# Editing a minibinder against a Streptococcus DUF1266 domain-containing protein

Target, the Streptococcus DUF1266 domain-containing protein: MKDIRSGEANIDDQAVYDDIVHNLIAHYQYTDVELGKIQTLKAWNYDRLVNLLRYAYVAKYISEQEMWTAIDQAIVGAKRHYHNWRQYFAAVLLGRSLGWGGDFESNRIVAMKLLNNPNSIYKQYPF

Starting binder: MKENIRKIAKILIKILKDFIKSIGIENLPPEISKKLLSKLNELEKKVDNGEEVDFVEVIEILSDNREALKSPEIIEAMKGSPFFL

Co-folded model of the target and the binder:
């Protein structure tokens, strides 16, 4: 409902969104066509869900099996909206930056380090 | 598997309720805290009634109220929590 493309977003949100899009194109080899295929920023919610599930396991609320069952379910949900990790990460970054008010450079650095880390959980999951 | 799914959903809801109560005392307008807790209570009722609940719906409550949750005090409180990334 508060999707920028719905026309309900305020002017500051649009400026943040546009700035992130321009930086992804200018610095990370994204294209307008590729980014234009993103229809939802729900990716950030899925990313936070995975983090919450990992926390619940480490804090001993759930077993490892329960955590992976729920993570598998979250990934199935994310695949309804995204076709590859590159698209998913762009949507995570856009959603996170709007959520925290546009600290794009910090978010960009963290996201790109995760994308490039061969040991990250994201590199170990096929999309 | 439905019992495991229900257990996981209730645990996620509890963790988020505890988080909202923790930050709500000092950092949220009381109306926002009540709205968030009310939405979490609605989700919990659906789980208790055996209805299917997508786990991401628990997190979406935070996104629906992002303006109230992005003050510097709340952002600092979120650092080191499962919700910050």
């Amino acid at each position: 409902m508060k999707d920028i493309r719905s026309g309900e977003a305020n002017i500051d949100d649009q400026a943040v969104y546009d700035d992130i899009v321009h930086n992804l194109i200018a610095h990370y080899q994204y294209t307008d066509v590729e980014l234009g295929k993103i229809q939802t920023l729900k990716a950030w919610n899925y990313d936070r869900l995975v983090n919450l599930l990992r926390y619940a396991y480490v804090a001993k609320y759930i077993s490892e099996q329960e955590m992976w069952t729920a993570i598998d379910q979250a990934i199935v949900g994310a695949k309804r909206h995204y076709h590859n990790w590159r698209q998913y990460f762009a949507a995570v970054l856009l959603g996170r930056s709007l959520g925290w008010g546009g600290d794009f450079e910090s978010n960009r650095i963290v996201a790109m380090k995760l994308l490039n880390n061969p040991n990250s959980i994201y590199k170990q999951y096929p999309f | 598997m439905k019992e495991n799914i229900r257990k996981i959903a209730k645990i996620l809801i509890k963790i988020l309720k505890d988080f909202i109560k923790s930050i709500g005392i000092e950092n949220l307008p009381p109306e926002i805290s009540k709205k968030l807790l009310s939405k979490l209570n609605e989700l919990e009722k659906k789980v208790d009634n055996g209805e299917e609940v997508d786990f991401v719906e628990v997190i979406e409550i935070l996104s629906d109220n992002r303006e109230a949750l992005k003050s510097p005090e709340i952002i600092e409180a979120m650092k080191g929590s499962p919700f910050f990334l």

All structures here were computed, and the binding outcomes are predictions drawn from those models rather than measurements.

## I59F and S63D

The I59F/S63D mutant behaved in the prediction as a severely compromised binder. On binder helix 3, F59 kept the isoleucine's packing against target N45, R48 and L49 and reached L52, while D63 traded hydrogen bonds to N45 and R48 for a salt bridge with R48. Binder I75, however, left target W100, so accommodating the pair may have cost packing elsewhere.

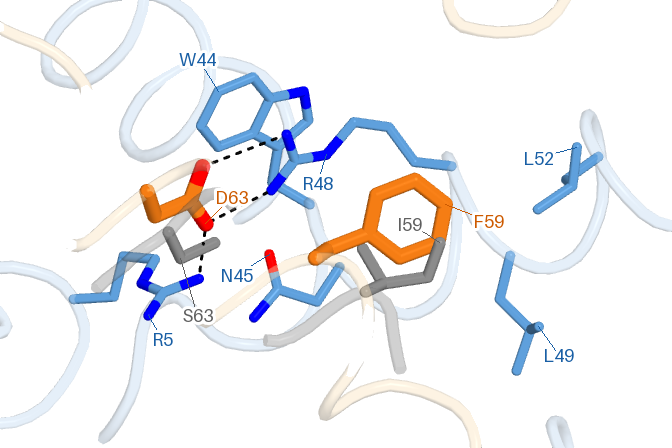
I59F and S63D near target N45, R48, L49 and L52, with old side chains gray, new ones orange and target residues blue. Only one of the repeated predictions is pictured each time, with dashes for its possible hydrogen bonds; the text follows the consensus of the predictions, so the two can differ.

## M1D and K7D

With M1D and K7D, the binder's predicted engagement was impaired. Binder M1 had only grazed target T69, but K7, on helix 1, had formed a salt bridge with target E66. Neither aspartate held a contact. An acid facing E66 was plausibly unfavorable, despite a new bridge from binder D54 to target R80.

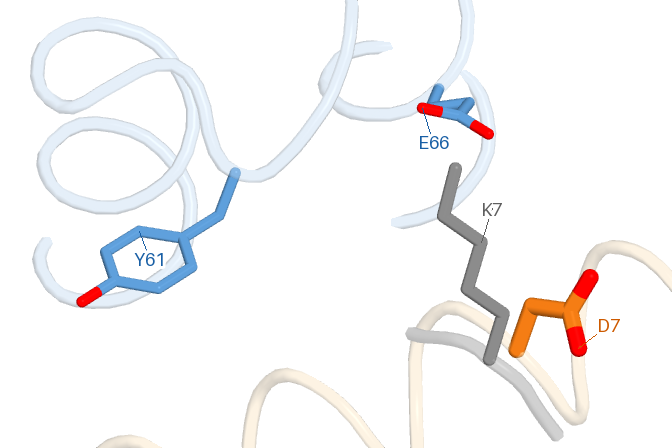
K7D beside target Y61 and E66.

## S63D and F84G

Engineering in S63D and F84G gave the target a looser predicted partner. Binder D63 bridged to target R48, hydrogen-bonded to N45 and touched M1. In the binder's tail, glycine gave up F84's packing on target W100 and its backbone hydrogen bonds to R96 and W100. The two edits' effects could not be separated.

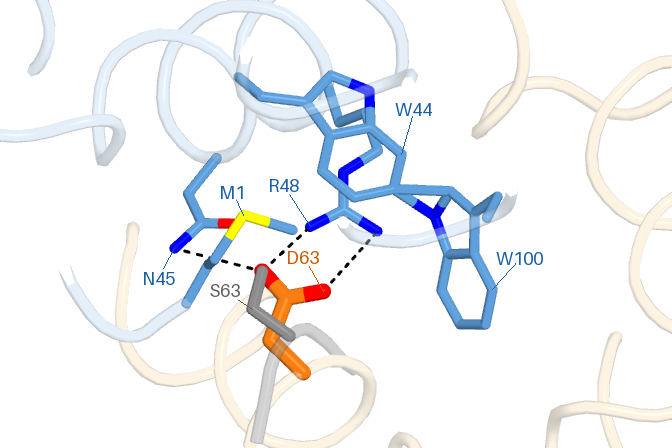
S63D among target M1, N45 and R48.

## L62V and F84A

Together, L62V and F84A decreased the binder's predicted affinity. Position 62, on helix 3, only brushed target R48 with either side chain. The visible loss was in the tail, where A84 let go of target W100 and scarcely reached R96, although valine might also have altered the binder's own packing.

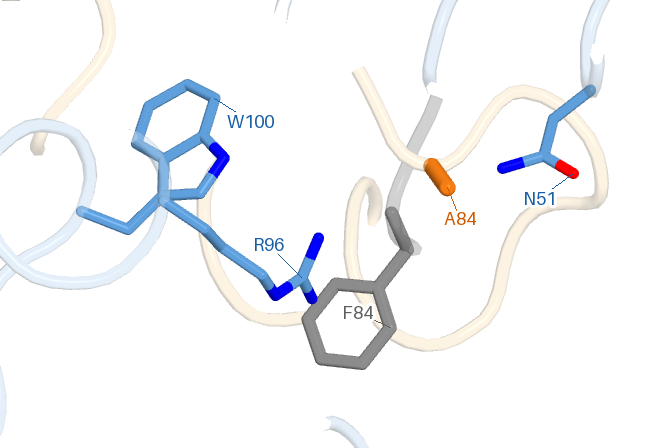
F84A near target N51, R96 and W100.

## I11Y and R66Q

The I11Y/R66Q mutant's modelled binding fell far short of the best design so far, still the starting sequence. Binder I11 had rested on target Y61 and I62, and binder R66 had paired with target D13 and hydrogen-bonded to the L98 backbone. Added bulk or lost charge could have mattered, but the mutant could not be placed reliably.

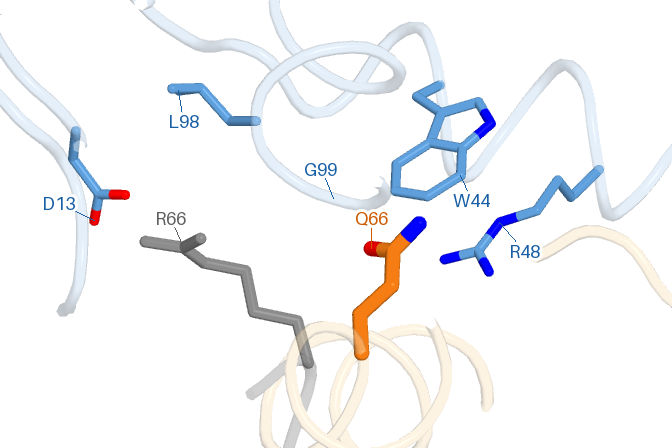
R66Q laid onto the earlier pose, near target D13 and L98.

## N27D and S63V

The N27D/S63V mutant was predicted to be a much poorer binder. Loop residue N27 had no lasting target contact, whereas S63 had hydrogen-bonded to target N45 and R48. Valine has no hydroxyl to offer that polar pair, a possible explanation that the uncertain model could not confirm.

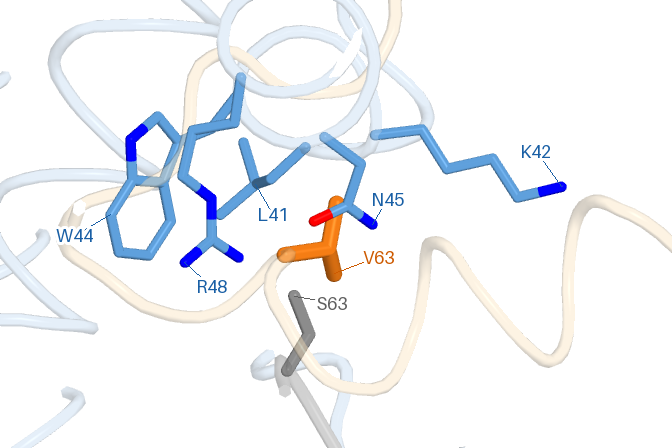
S63V laid onto the earlier pose, beside target N45 and R48.

## G24P and F84G

When the binder took on G24P and F84G, its predicted engagement was enhanced, and both edits were carried forward. P24 made no stable target contact, while G84 exchanged the phenylalanine's contacts with target R96 and W100 for a backbone hydrogen bond to target R54. The binder shifted, bringing its L16 and I59 onto target L52 and its M78 onto target R48. In return, binder I15 left L52, and hydrogen bonds from binder S63 to target R48 and binder R66 to target L98 disappeared.

F84G had fared worse alongside S63D, so its companion mattered. Proline may have stiffened its loop while glycine let the tail resettle.

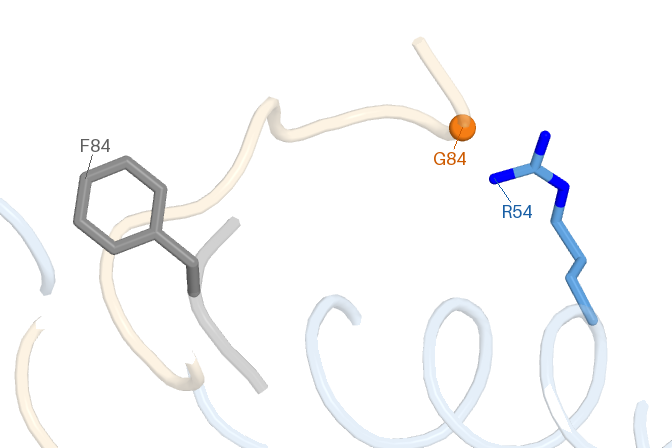
F84G near target R54, with the old binder laid onto the new pose.

## I8V and I59E

I8V and I59E made the binder a far looser predicted partner, with no dependable placement. Binder I8 had packed against target E66 and A70, and binder I59 against target N45, R48, L49 and L52. Valine shortened the first side chain, and glutamate probably put a charge against leucines, a poor setting even with R48 nearby.

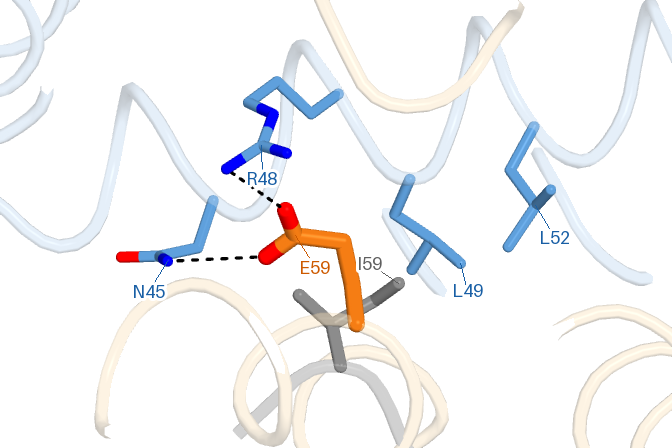
I59E with target N45, R48, L49 and L52.

## I11L and F55Y

The I11L and F55Y edits lowered the computed affinity. Binder L11 kept target Y61 but lost I62, and Y55, on helix 3, kept target L49 and A70 but lost Q73. Binder I8 and I15 also slipped off target A70 and A56, respectively, suggesting that helix 1 sat less snugly, and the tail's bond to target R54 broke.

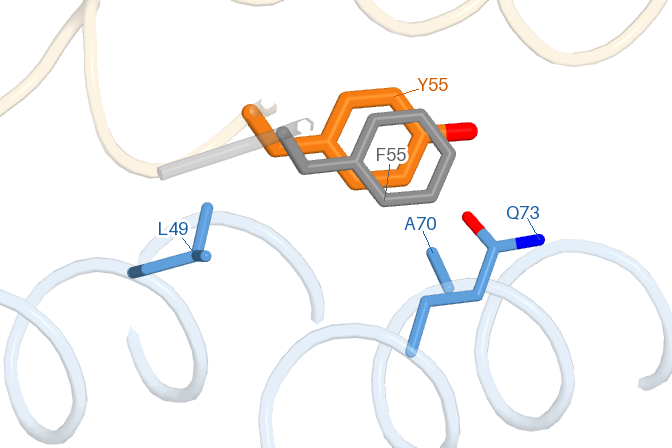
F55Y beside target L49, A70 and Q73.

## F55Y and L85K

In predicted binding, the F55Y/L85K mutant outperformed the best design so far, and both edits were kept. This time binder Y55 retained the ring's packing on target L49, A70 and Q73 and added a hydrogen bond to Q73, whose amide suits a hydroxyl. At the binder's terminus, leucine had lain against target V110 and L114, while lysine lay against polar N51.

The pose shifted, restoring binder I15 to target L52 and binder S63 to target R48, and bringing binder V56 onto target L49. Binder L16 and I59 left L52, and binder E60 lost a salt bridge with target K42. Given tyrosine's showing with I11L, the credit belonged to the pair.

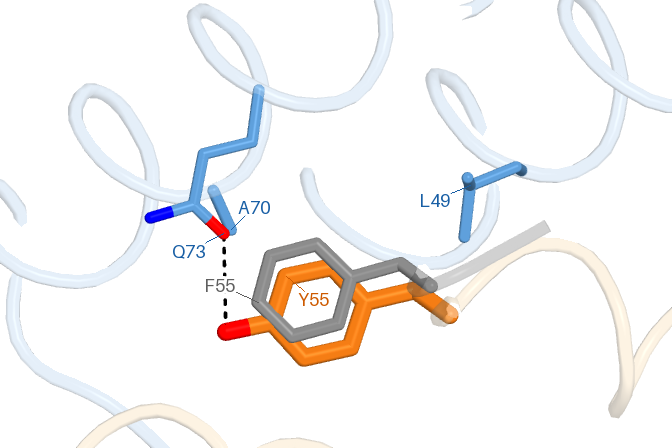
F55Y with target L49, A70 and Q73.

## V56I and I59F

The V56I/I59F mutant behaved as a much weaker binder in the model. Both enlarged side chains kept their target neighbors, and F59 again reached L52. Yet binder S63 and F83 lost hydrogen bonds to target R48, and binder P82 left target L52. Extra bulk on helix 3 may have displaced these contacts.

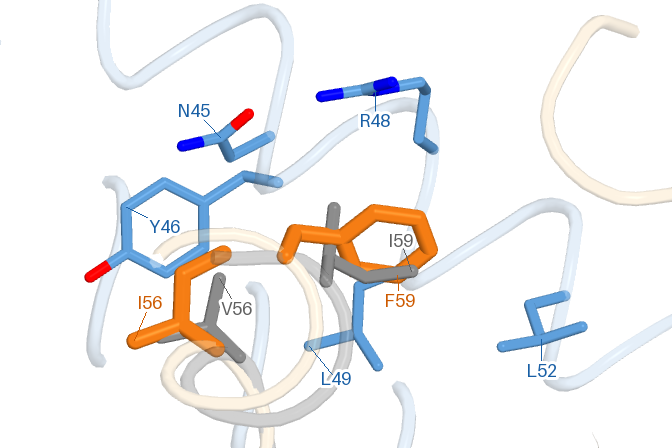
V56I and I59F against target N45, Y46, R48, L49 and L52.

## L12I and F83V

With L12I and F83V, engagement was predicted to be badly impaired. Binder L12 had spanned target L52 and L53, but isoleucine, which branches nearer the backbone, held only L53. Binder V83 lost the phenylalanine's packing on L52 and its backbone bond to target R48. As the binder shifted, its I15 and P82 also left L52, so losing hold of that leucine was a likely cost.

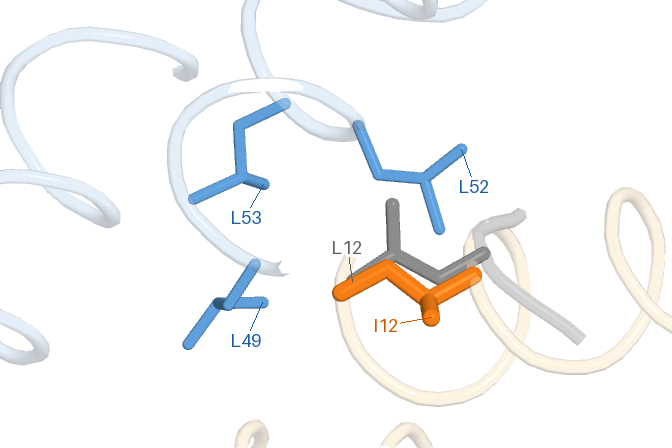
L12I beside target L49, L52 and L53.

## I8Y and K85H

Introducing I8Y and K85H left the target with a much looser predicted partner. Binder I8 had fitted against target E66 and A70, and binder K85 against target N51. Tyrosine may have been too large for that helix surface, but the modelled complex was too uncertain to show a cause.

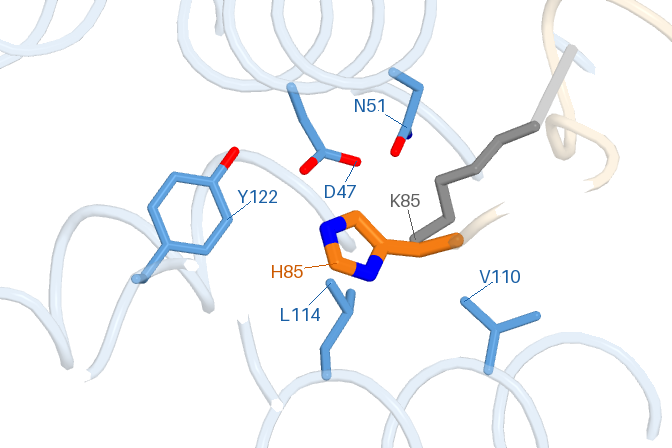
K85H laid onto the earlier pose, near target D47, N51, V110 and L114.

## I59L and K79R

I59L and K79R sharply decreased the expected affinity. Binder L59 still met target N45, R48 and L49. On helix 4, R79 kept the lysine's packing on target W100 but came close to target R96, a possible repulsion. Binder V56 left target L49, and binder F83 lost its bond to R48. These modest changes did not fully explain so large a drop.

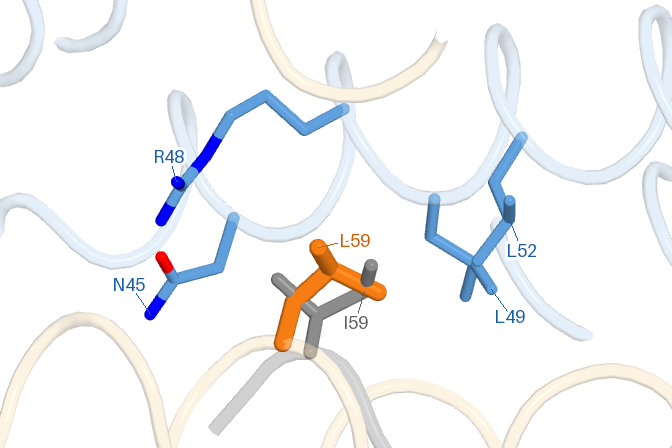
I59L among target N45, R48, L49 and L52.

## L12K and K85I

The L12K/K85I mutant's computed binding greatly underperformed the best design so far. The binder adopted a different pose, with K12 making no lasting contact and I85 packing on target F89 and V92, its backbone bonded to D47. A charge was probably unwelcome where leucine had covered target L52 and L53.

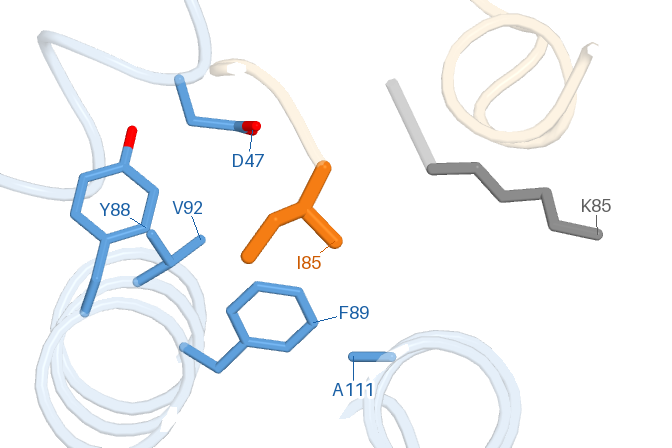
K85I near target D47, F89 and V92, with the old binder laid onto the new pose.

## L12I and E60P

The L12I/E60P mutant came out as a far poorer predicted binder. It too sat differently, with I12 detached from target L52 and L53. Binder E60 had only skimmed target K42 and N45, whereas P60 lay against target Y55. Proline may have distorted helix 3, compounding the lost packing.

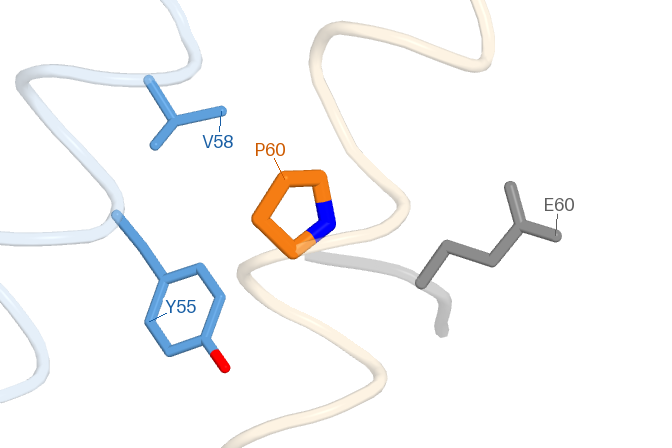
E60P near target Y55 and V58, with the old binder laid onto the new pose.

## G24P, F55Y, F84G and L85K together

The best design overall, with a confidently modelled interface and better predicted binding than the start, was: MKENIRKIAKILIKILKDFIKSIPIENLPPEISKKLLSKLNELEKKVDNGEEVDYVEVIEILSDNREALKSPEIIEAMKGSPFGK

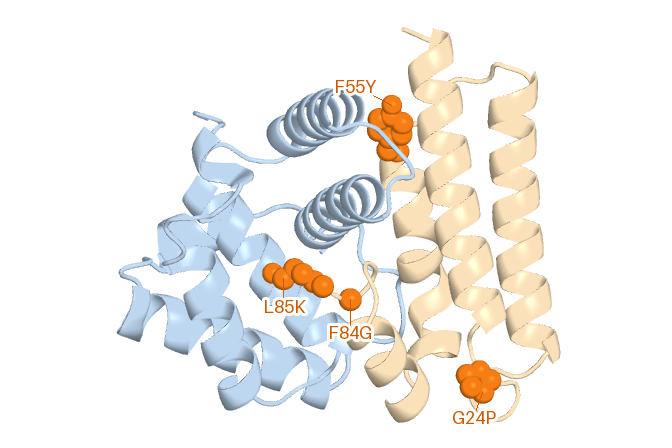
The final complex, target pale blue and binder pale orange, with the side chains changed from the start as orange spheres.

The predictions favored a closely fitted hydrophobic face over target L49, L52, L53, Y55, Y61 and A70. The binder supplied it with aliphatic I8, I11, L12 and I15 on helix 1, V56 and I59 on helix 3, and P82 and aromatic F83 in the tail. Its I75, M78 and K79 covered target W100.

Around that face, the favored design matched polar partners: binder K7's positive charge with target E66, binder Y55's hydroxyl with target Q73, the binder's small S63 with target N45 and R48, and binder R66 with the target's L98 backbone. Gains came as pairs, P24 with G84 and Y55 with K85.

Although no edit was tested alone, the predictions argued most consistently against reshaping or charging binder L12 and I59, and against replacing I8 or S63. They also cautioned against an acid facing target E66 and a proline within helix 3.